How does a small protein hold on to a site that mixes exposed strands and aromatic side chains with charged loops? Backbone groups need hydrogen-bond partners, nonpolar surfaces need cover, and any charge taken out of water needs compensation. The target here is an IS200/IS605 family transposase from a Bacteroidota bacterium, and the binder is a 63-residue miniprotein. Every statement about binding is inferred from computed structures, and nothing is measured.

Target sequence: MPQIAAGFMPVESYERINEIKMGQNKLSLWVHLVWGVKKRRHLIHEEAKQILYSKVLEVCESKGYDVVEMNGMPDHVHILLRLHPTHSISEIVKNIKGSTSTWLNHQIEMEEYFEWQDGYGAFSVSSYKVGAVIKYIQNQQQHHANNDFDTEMKFLNSFSQ

Starting binder: MDSTLEELVEMAEPENMSPEEFVIMALELLDDSDDDDKEEIVELAEEYLKKNGYPDFVIVRDD

Computed backbone of the complex, before any changes:
């Protein structure tokens, strides 16, 4: 899972897309977005995740949104954006949420009708911290899978070597 | 519902809840709240984030 999550967008592809979409009006503004499935339902399992993430990439490519990294858990998603001066965060989120919820409900039989929560969290990321945030997002499954005591002790011990 | 946000804050402090987890839980509270209460819940949640070292973290409602 970490390799799949960590490599969902290879670094070379990400840099090339950024160059093309940035044009002549570059901003050094990165935003980390987070939101969840309505009622925190755990609906984004393996099949739904692949369909969801493919649709997010499709929407972002067609609209010129600069999604730097994306990952999540069965109940929520993280997206790191580099904000383009002609785009608004609210329009980006609206288009992603609207397109993905419609597509998921059409493409697979969900346990329940799929809906996103109303709203999202957003926080700015300094240019110096972008790499760390990318790694944090890439490792979401790893962080949650490693929350038991024995696994956490192994992780902490790895830093003492 | 307003008391539910206060309960969430009280749970978050002892658990060292990440600001992202706090936001996801606050968004769930917004989904369950009356429309008249939603704006206040956002303001209280952002005030909590600001007081706890995350002044750049905002919660935004969809249209």
């Amino acid at each position: 899972m970490p390799q799949i999550a960590a490599g969902f967008m290879p670094v070379e592809s990400y840099e090339r897309i950024n160059e093309i979409k940035m044009g002549q009006n570059k901003l050094s503004l990165w935003v980390h977005l987070v939101w969840g499935v309505k009622k925190r339902r755990h609906l984004i399992h393996e099949e739904a995740k692949q369909i969801l993430y493919s649709k997010v990439l499709e929407v972002c490519e067609s609209k010129g949104y600069d999604v730097v990294e994306m990952n999540g858990m069965p109940d929520h998603v993280h997206i790191l954006l580099r904000l383009h001066p002609t785009h608004s965060i609210s329009e980006i989120v609206k288009n992603i949420k609207g397109s993905t919820s419609t597509w998921l409900n059409h493409q697979i039989e969900m346990e329940e009708y799929f809906e996103w929560q109303d709203g999202y969290g957003a926080f700015s990321v300094s240019s110096y911290k972008v790499g760390a945030v990318i790694k944090y997002i890439q490792n979401q499954q790893q962080h949650h899978a490693n929350n038991d005591f024995d696994t956490e002790m192994k992780f902490l011990n790895s830093f003492s070597q | 519902m307003d008391s539910t946000l206060e309960e969430l804050v009280e749970m978050a402090e002892p658990e060292n809840m990440s600001p992202e987890e706090f936001v996801i839980m606050a968004l769930e509270l917004l989904d369950d709240s009356d429309d008249d209460d939603k704006e206040e819940i956002v303001e209280l949640a952002e005030e909590y984030l600001k007081k706890n070292g995350y002044p750049d973290f905002v919660i935004v409602r969809d249209d």

The binder meets the target with its second helix, a strand and nearby loops. All replacements are in the binder. Each variant is built on and compared with the reference, the best design up to that point, beginning with the starting sequence.

What does V60D/D63Y do, in the binder's strand and at its C-terminus?

Result: The variant is predicted to bind more weakly, and it cannot be placed reliably on the target. Val60 rests against target Tyr120 and shares a backbone hydrogen bond with it, while Asp63 has no stable contact. A carboxylate may suit that aromatic neighbor poorly, though the two replacements are not separated.

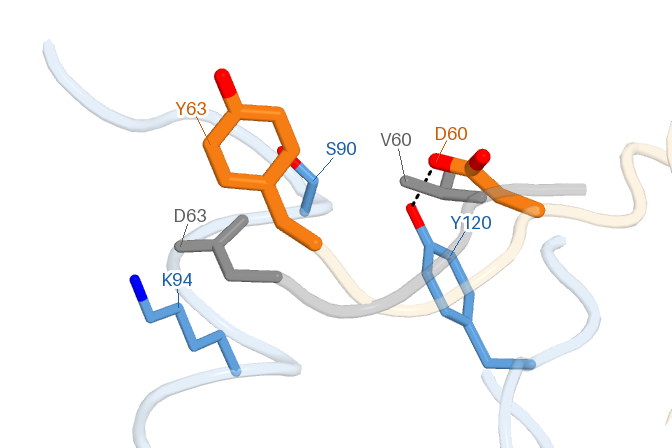
V60D/D63Y near target Ser90, Lys94 and Tyr120, with old side chains gray, new ones orange and target residues blue. Throughout, dashed lines are the polar contacts of just the one model drawn; only those that persist from model to model count as bonds in the text.

How does M25R/V58S, in the second helix and the strand, compare?

Result: Predicted affinity is higher, and this becomes the reference. Arg25 lies against target Arg40 as methionine does, despite bringing like charges together. Ser58 keeps valine's backbone hydrogen bond to target Ala122, which needs no particular side chain. These contacts do not explain the gain.

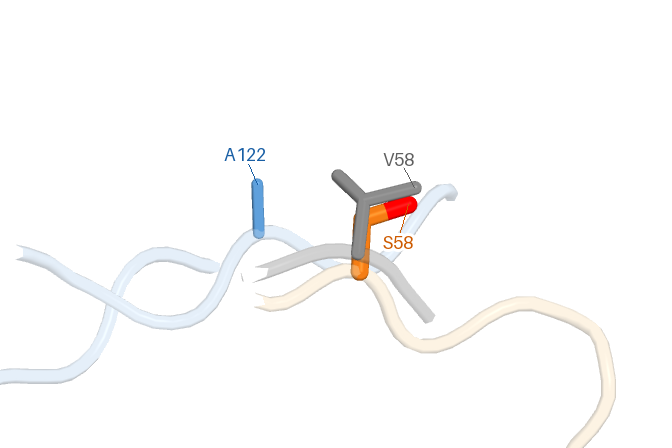
V58S beside target Ala122.

What follows from M17L/D56N/F57A, in two loops and the strand?

Result: Computed binding goes up, and all three replacements are carried forward. Asp56 only skims the target, whereas Asn56 hydrogen-bonds to the backbone of target Ser124. Ala57 still meets target Phe123, which binder Pro19 now also reaches, and Leu17 grazes target Phe149, where methionine has no steady partner. Removing the bulky phenylalanine may let the binder settle closer and extend its strand pairing, but no replacement is isolated.

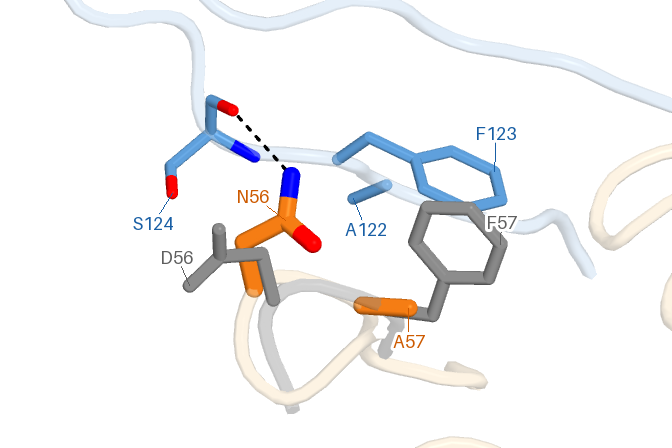
F57A/D56N by target Ala122, Phe123 and Ser124, with the old binder laid onto the new pose.

Does E28A/D31H, which removes two acids from the second helix, make a difference?

Result: Predicted affinity is about the same, so the reference stays. Ala28 keeps glutamate's contact with target Arg40 but loses Lys39. Asp31 has a salt bridge to target Lys38 and a hydrogen bond to the backbone of Asp118, whose negative charge is close by; His31 instead leans on Lys38 and Gln117. Lost attraction and relieved repulsion may roughly cancel.

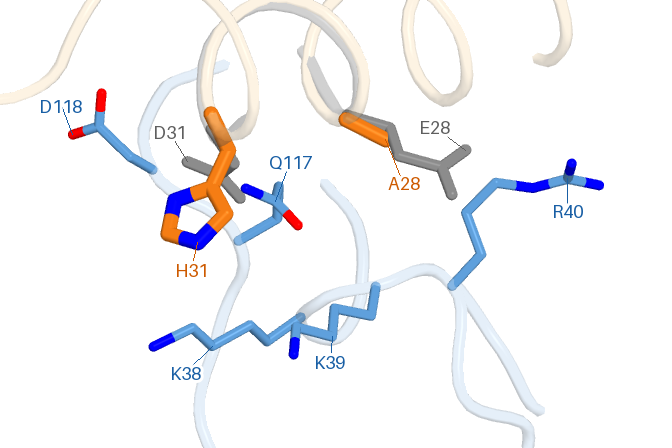
D31H/E28A among target Lys38, Lys39, Arg40, Gln117 and Asp118.

What happens with S18K/V23K/N56Q, in the second helix and two loops?

Result: It is predicted to bind far worse, with no trustworthy pose. In the reference, Val23 sits against target Phe123, Ser18 brushes Phe149, and Asn56 bonds to the Ser124 backbone. Forcing a long, charged lysine into valine's nonpolar space is a plausible cause, although the other replacements may contribute.

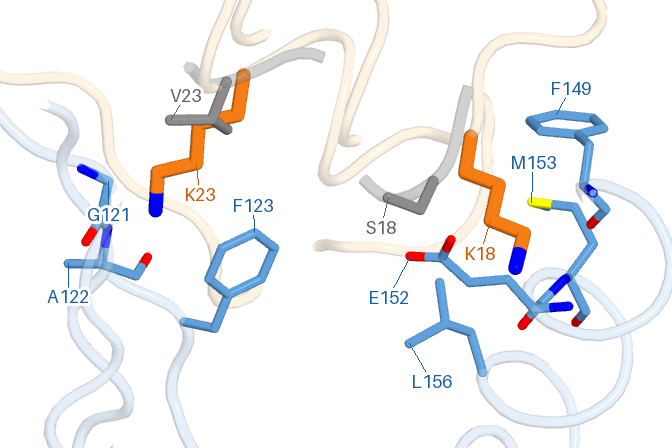
V23K/S18K laid onto the earlier design's pose, near target Gly121, Phe123 and Phe149.

How does I24N/N56M/V60Y fare, spanning helix, loop and strand?

Result: The combination is computed to be strongly unfavorable. Ile24 touches target Val34, Arg40 and His76 and makes a backbone hydrogen bond to Gln117; Asn24 retains only His76. Met56 and Tyr60 preserve their backbone pairing with target Ser124 and Tyr120, and Tyr60 adds contact with Ala122. The likeliest cost is therefore the poorer fit of a polar side chain at 24.

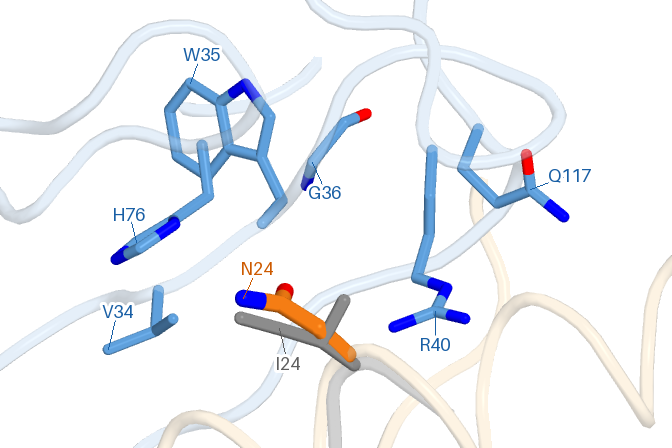
I24N amid target Val34, Arg40, His76 and Gln117.

What about I24T/N56M/A57K, in the same three segments?

Result: Predicted affinity is much lower, and the binder's placement is uncertain. Threonine branches like isoleucine but offers less hydrocarbon to target Val34 and His76. Lys57 introduces a charge where alanine meets target Phe123, and Met56 lacks asparagine's polar amide. Any of these could matter.

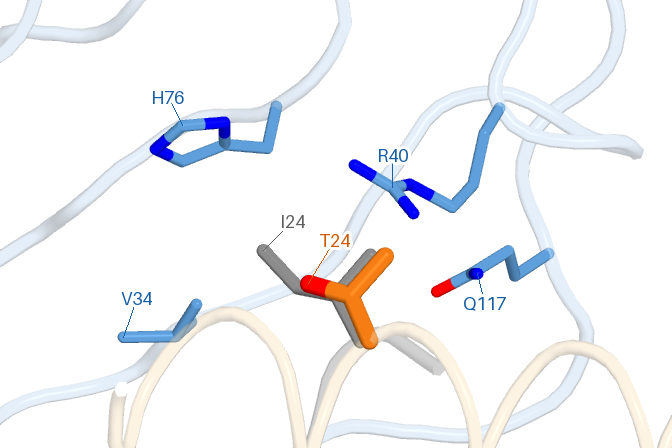
I24T laid onto the earlier design's pose, by target Val34, Arg40, His76 and Gln117.

What is the effect of E28Q/D31G/A57L, in the second helix and the strand?

Result: Computed binding goes down sharply. Gln28 makes only glancing contact with target Lys39, Arg40 and Gln117, and Gly31 gives up the bonds to Lys38 and Asp118. Leu57 still meets target Phe123, but binder Val23 no longer does. Since E28A/D31H also removes both acids without a predicted penalty, charge alone is an unlikely explanation. Glycine may loosen the helix, or leucine may crowd the interface.

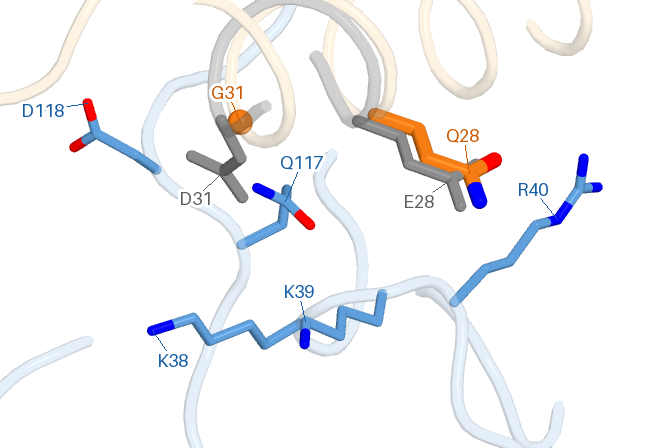
E28Q/D31G near target Lys38, Lys39, Arg40, Gln117 and Asp118.

How does the binder respond to I59Y/R61F/D62N, in its strand and tail?

Result: The variant is predicted to bind much more weakly, and no dependable pose emerges. Ile59 and Arg61 hardly reach the target, but Asp62 forms a salt bridge with target Lys97 and hydrogen bonds involving Asp118 and Gly119. Neutral asparagine cannot supply that ion pair, which may release the tail; the new aromatic rings could also interfere.

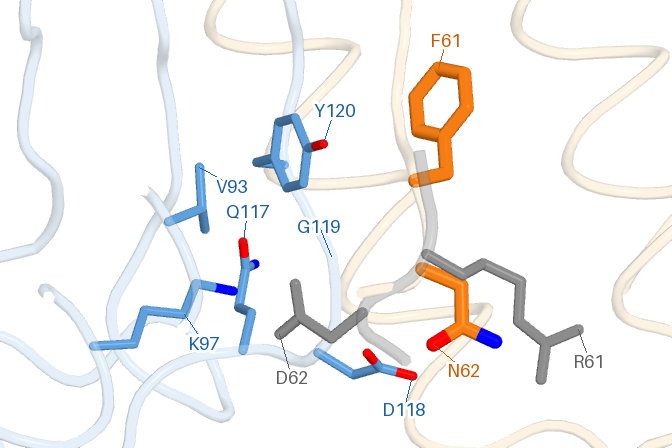
D62N/R61F laid onto the earlier design's pose, near target Lys97, Asp118, Gly119 and Tyr120.

What comes of the loop replacements L17I/N56D?

Result: Computed binding is essentially unchanged, and neither is kept. Ile17 loses leucine's faint contact with target Phe149. Asp56 maintains the backbone pairing with target Ser124 and also hydrogen-bonds to that serine. This suggests that asparagine itself is not what drives the predicted gain of M17L/D56N/F57A.

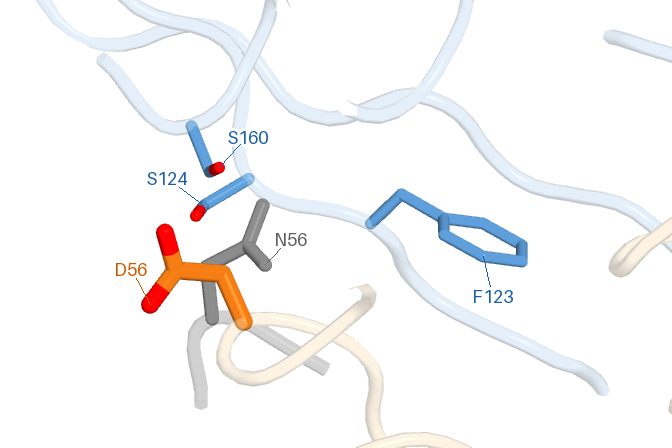
N56D beside target Phe123, Ser124 and Ser160.

Where does N16Y/I24Y/L27I, in the second helix and the loop before it, stand?

Result: Its predicted affinity is lower. Tyr16 trades a light touch on target Phe149 for contact with Asp150, and Ile27 keeps leucine's partners, Gln117, Gly119 and Tyr120. Tyr24 holds on to target Arg40, His76 and Gln117 but loses Val34. Binder Glu28 gains hydrogen bonds, while Asp62 loses its backbone bond to target Asp118. A flat ring may fit less snugly than isoleucine at 24.

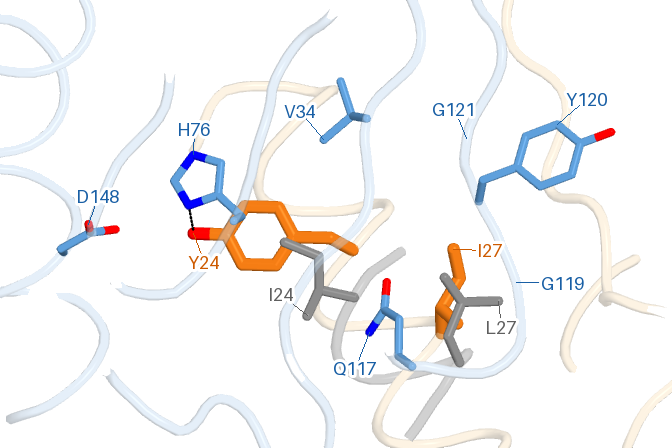
I24Y/L27I with target Val34, His76, Gln117, Gly119 and Tyr120.

What does L17I/P19L do around the start of the second helix?

Result: This pair is computed to be unfavorable. Ile17 rests on target Phe149, and Leu19 adds Leu156 to proline's contact with Phe123. However, binder Glu20 parts from target His32, Phe123 and Tyr136. L17I appears earlier in a neutral variant, so suspicion falls on losing proline, whose rigid ring may position the beginning of the helix.

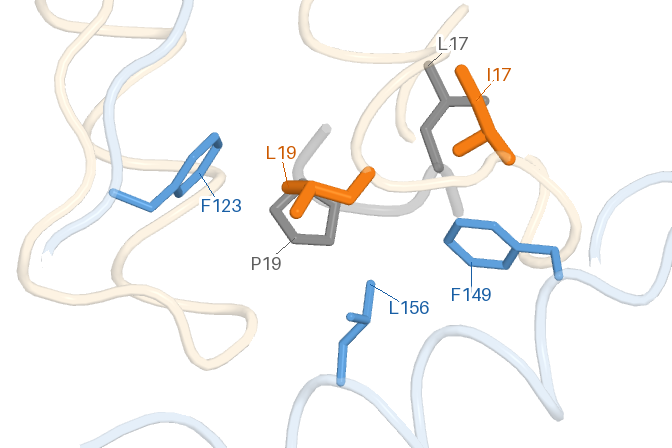
P19L/L17I near target Phe123, Phe149 and Leu156.

How does V23Y/R25Q, within the second helix, turn out?

Result: The variant is predicted to bind far worse and lacks a credible pose. Gln25 removes a like charge beside target Arg40, which on its own should be harmless or helpful. Tyr23 is more suspect, because its large ring may not fit where valine meets target Phe123.

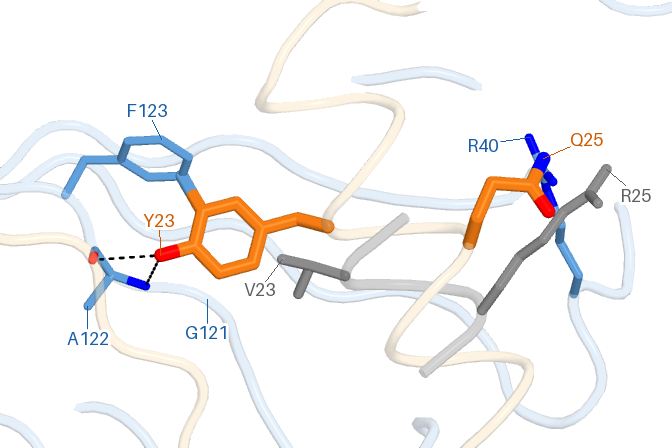
V23Y/R25Q laid onto the earlier design's pose, by target Arg40, Gly121, Ala122 and Phe123.

And P19L/R25A, in the same helix?

Result: Computed binding goes down. Here Leu19 has no lasting target contact, whereas proline lies against Phe123. Ala25 removes the repulsion with target Arg40 but also most of the contact. Both variants containing P19L have lower predicted affinity, consistent with a preference for proline, though neither tests it alone.

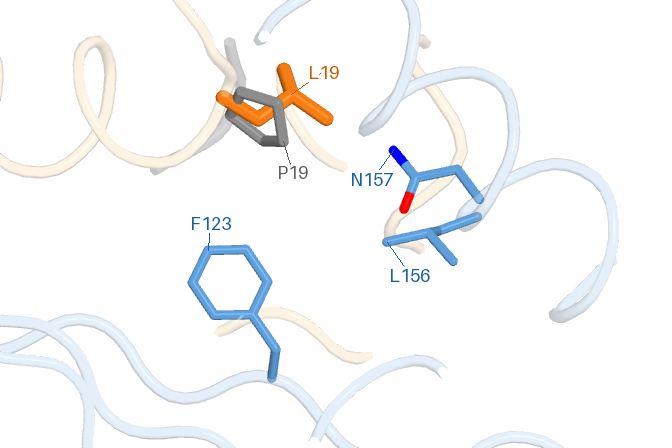
P19L near target Phe123, Leu156 and Asn157.

What is the outcome of M1P/F22I, at the N-terminus and in the second helix?

Result: It is predicted to bind better and becomes the reference. Neither position has a steady target contact before or after, so any effect is presumably indirect. The helix's contacts shift: binder Glu20 gains target His76 while leaving His32 and Phe123, Val23 gains Val34 and Gly121, and Ile24 leaves Val34. Altered packing within the binder may reseat the helix.

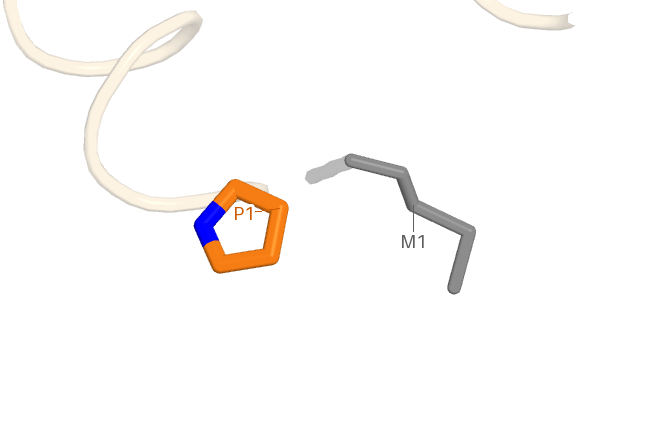
M1P with the old binder laid onto the new pose and no target residue close enough to draw.

What happens with V23A/I24K/S58Q, in the second helix and the strand?

Result: Predicted affinity is far lower, with no reliable model of the complex. Val23 now contacts target Val34, Gly121 and Phe123, a space that alanine probably underfills. Lys24 would put a positive charge where isoleucine lies against target Arg40. Gln58 could in principle keep serine's backbone bond to Ala122, making the helix replacements the likelier causes.

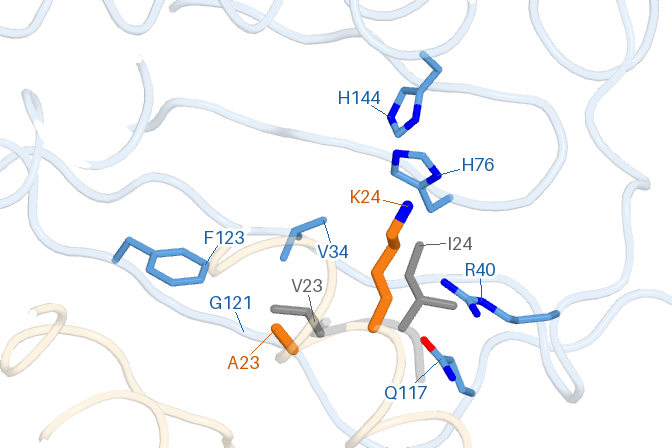
I24K/V23A among target Val34, Arg40, His76, Gly121 and Phe123.

How does D31E/R61F, in the second helix and the tail, compare?

Result: The variant is predicted to bind more weakly. The longer Glu31 keeps the hydrogen bond to target Asp118 and adds a salt bridge to Lys38, and Phe61 lies against Asp118, which arginine only grazes. Yet binder Asp62 loses its salt bridge to target Lys97. That loss may outweigh the new contacts.

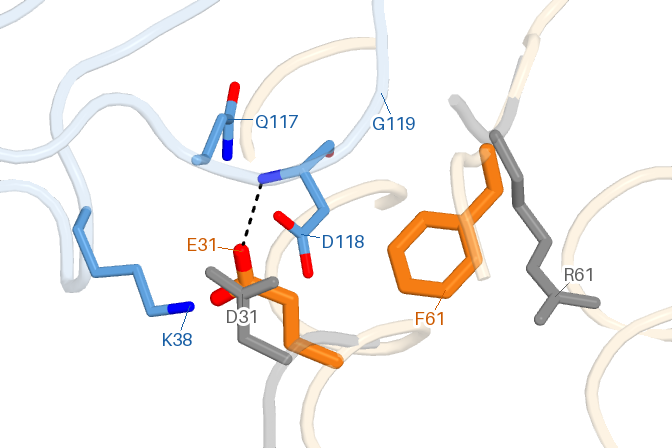
D31E/R61F by target Lys38, Gln117, Asp118 and Gly119.

The best design overall is the reference reached with M1P/F22I, which also carries M25R/V58S and M17L/D56N/F57A. It is predicted to bind far more tightly than the starting binder, and its interface is modelled with confidence.

Final binder: PDSTLEELVEMAEPENLSPEEIVIRALELLDDSDDDDKEEIVELAEEYLKKNGYPNASIVRDD

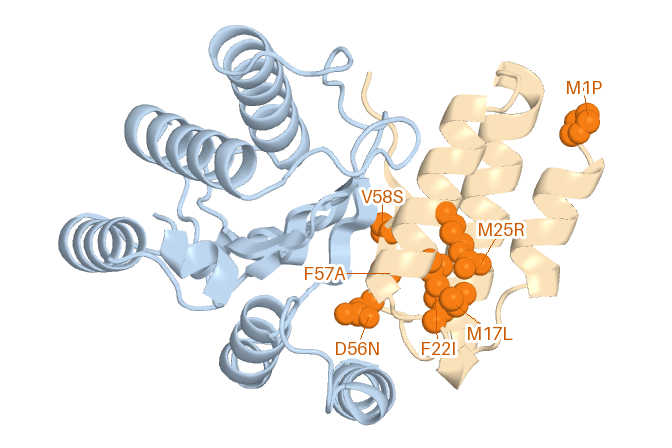
The whole final complex, with the target pale blue, the binder pale orange and side chains that differ from the start as orange spheres.

What, then, does this target want? The predictions favor a binder whose residues 56, 58 and 60 pair through their backbones with target Ser124, Ala122 and Tyr120. Asparagine or aspartate serves at 56, serine at 58 and valine at 60, with a small alanine at 57 against Phe123. At the tail, they favor an acid at 62 that can reach target Lys97.

Along the helix, the predictions favor compact nonpolar side chains: Pro19 against target Phe123 and Tyr136, Val23 against Val34, Gly121 and Phe123, Ile24 against Arg40 and His76, and Leu27 against Trp35 and Tyr120. Acids complete the final interface, with binder Glu20 hydrogen-bonded to target Tyr136 and Glu21 paired with Arg40; those at 28 and 31 appear more dispensable.

The predictions argue against charge or a marked change of size at 23, polar or aromatic side chains at 24, leucine at 19, and changes that disturb the Asp62 salt bridge. Every variant combines replacements, so these preferences remain inferences about individual positions.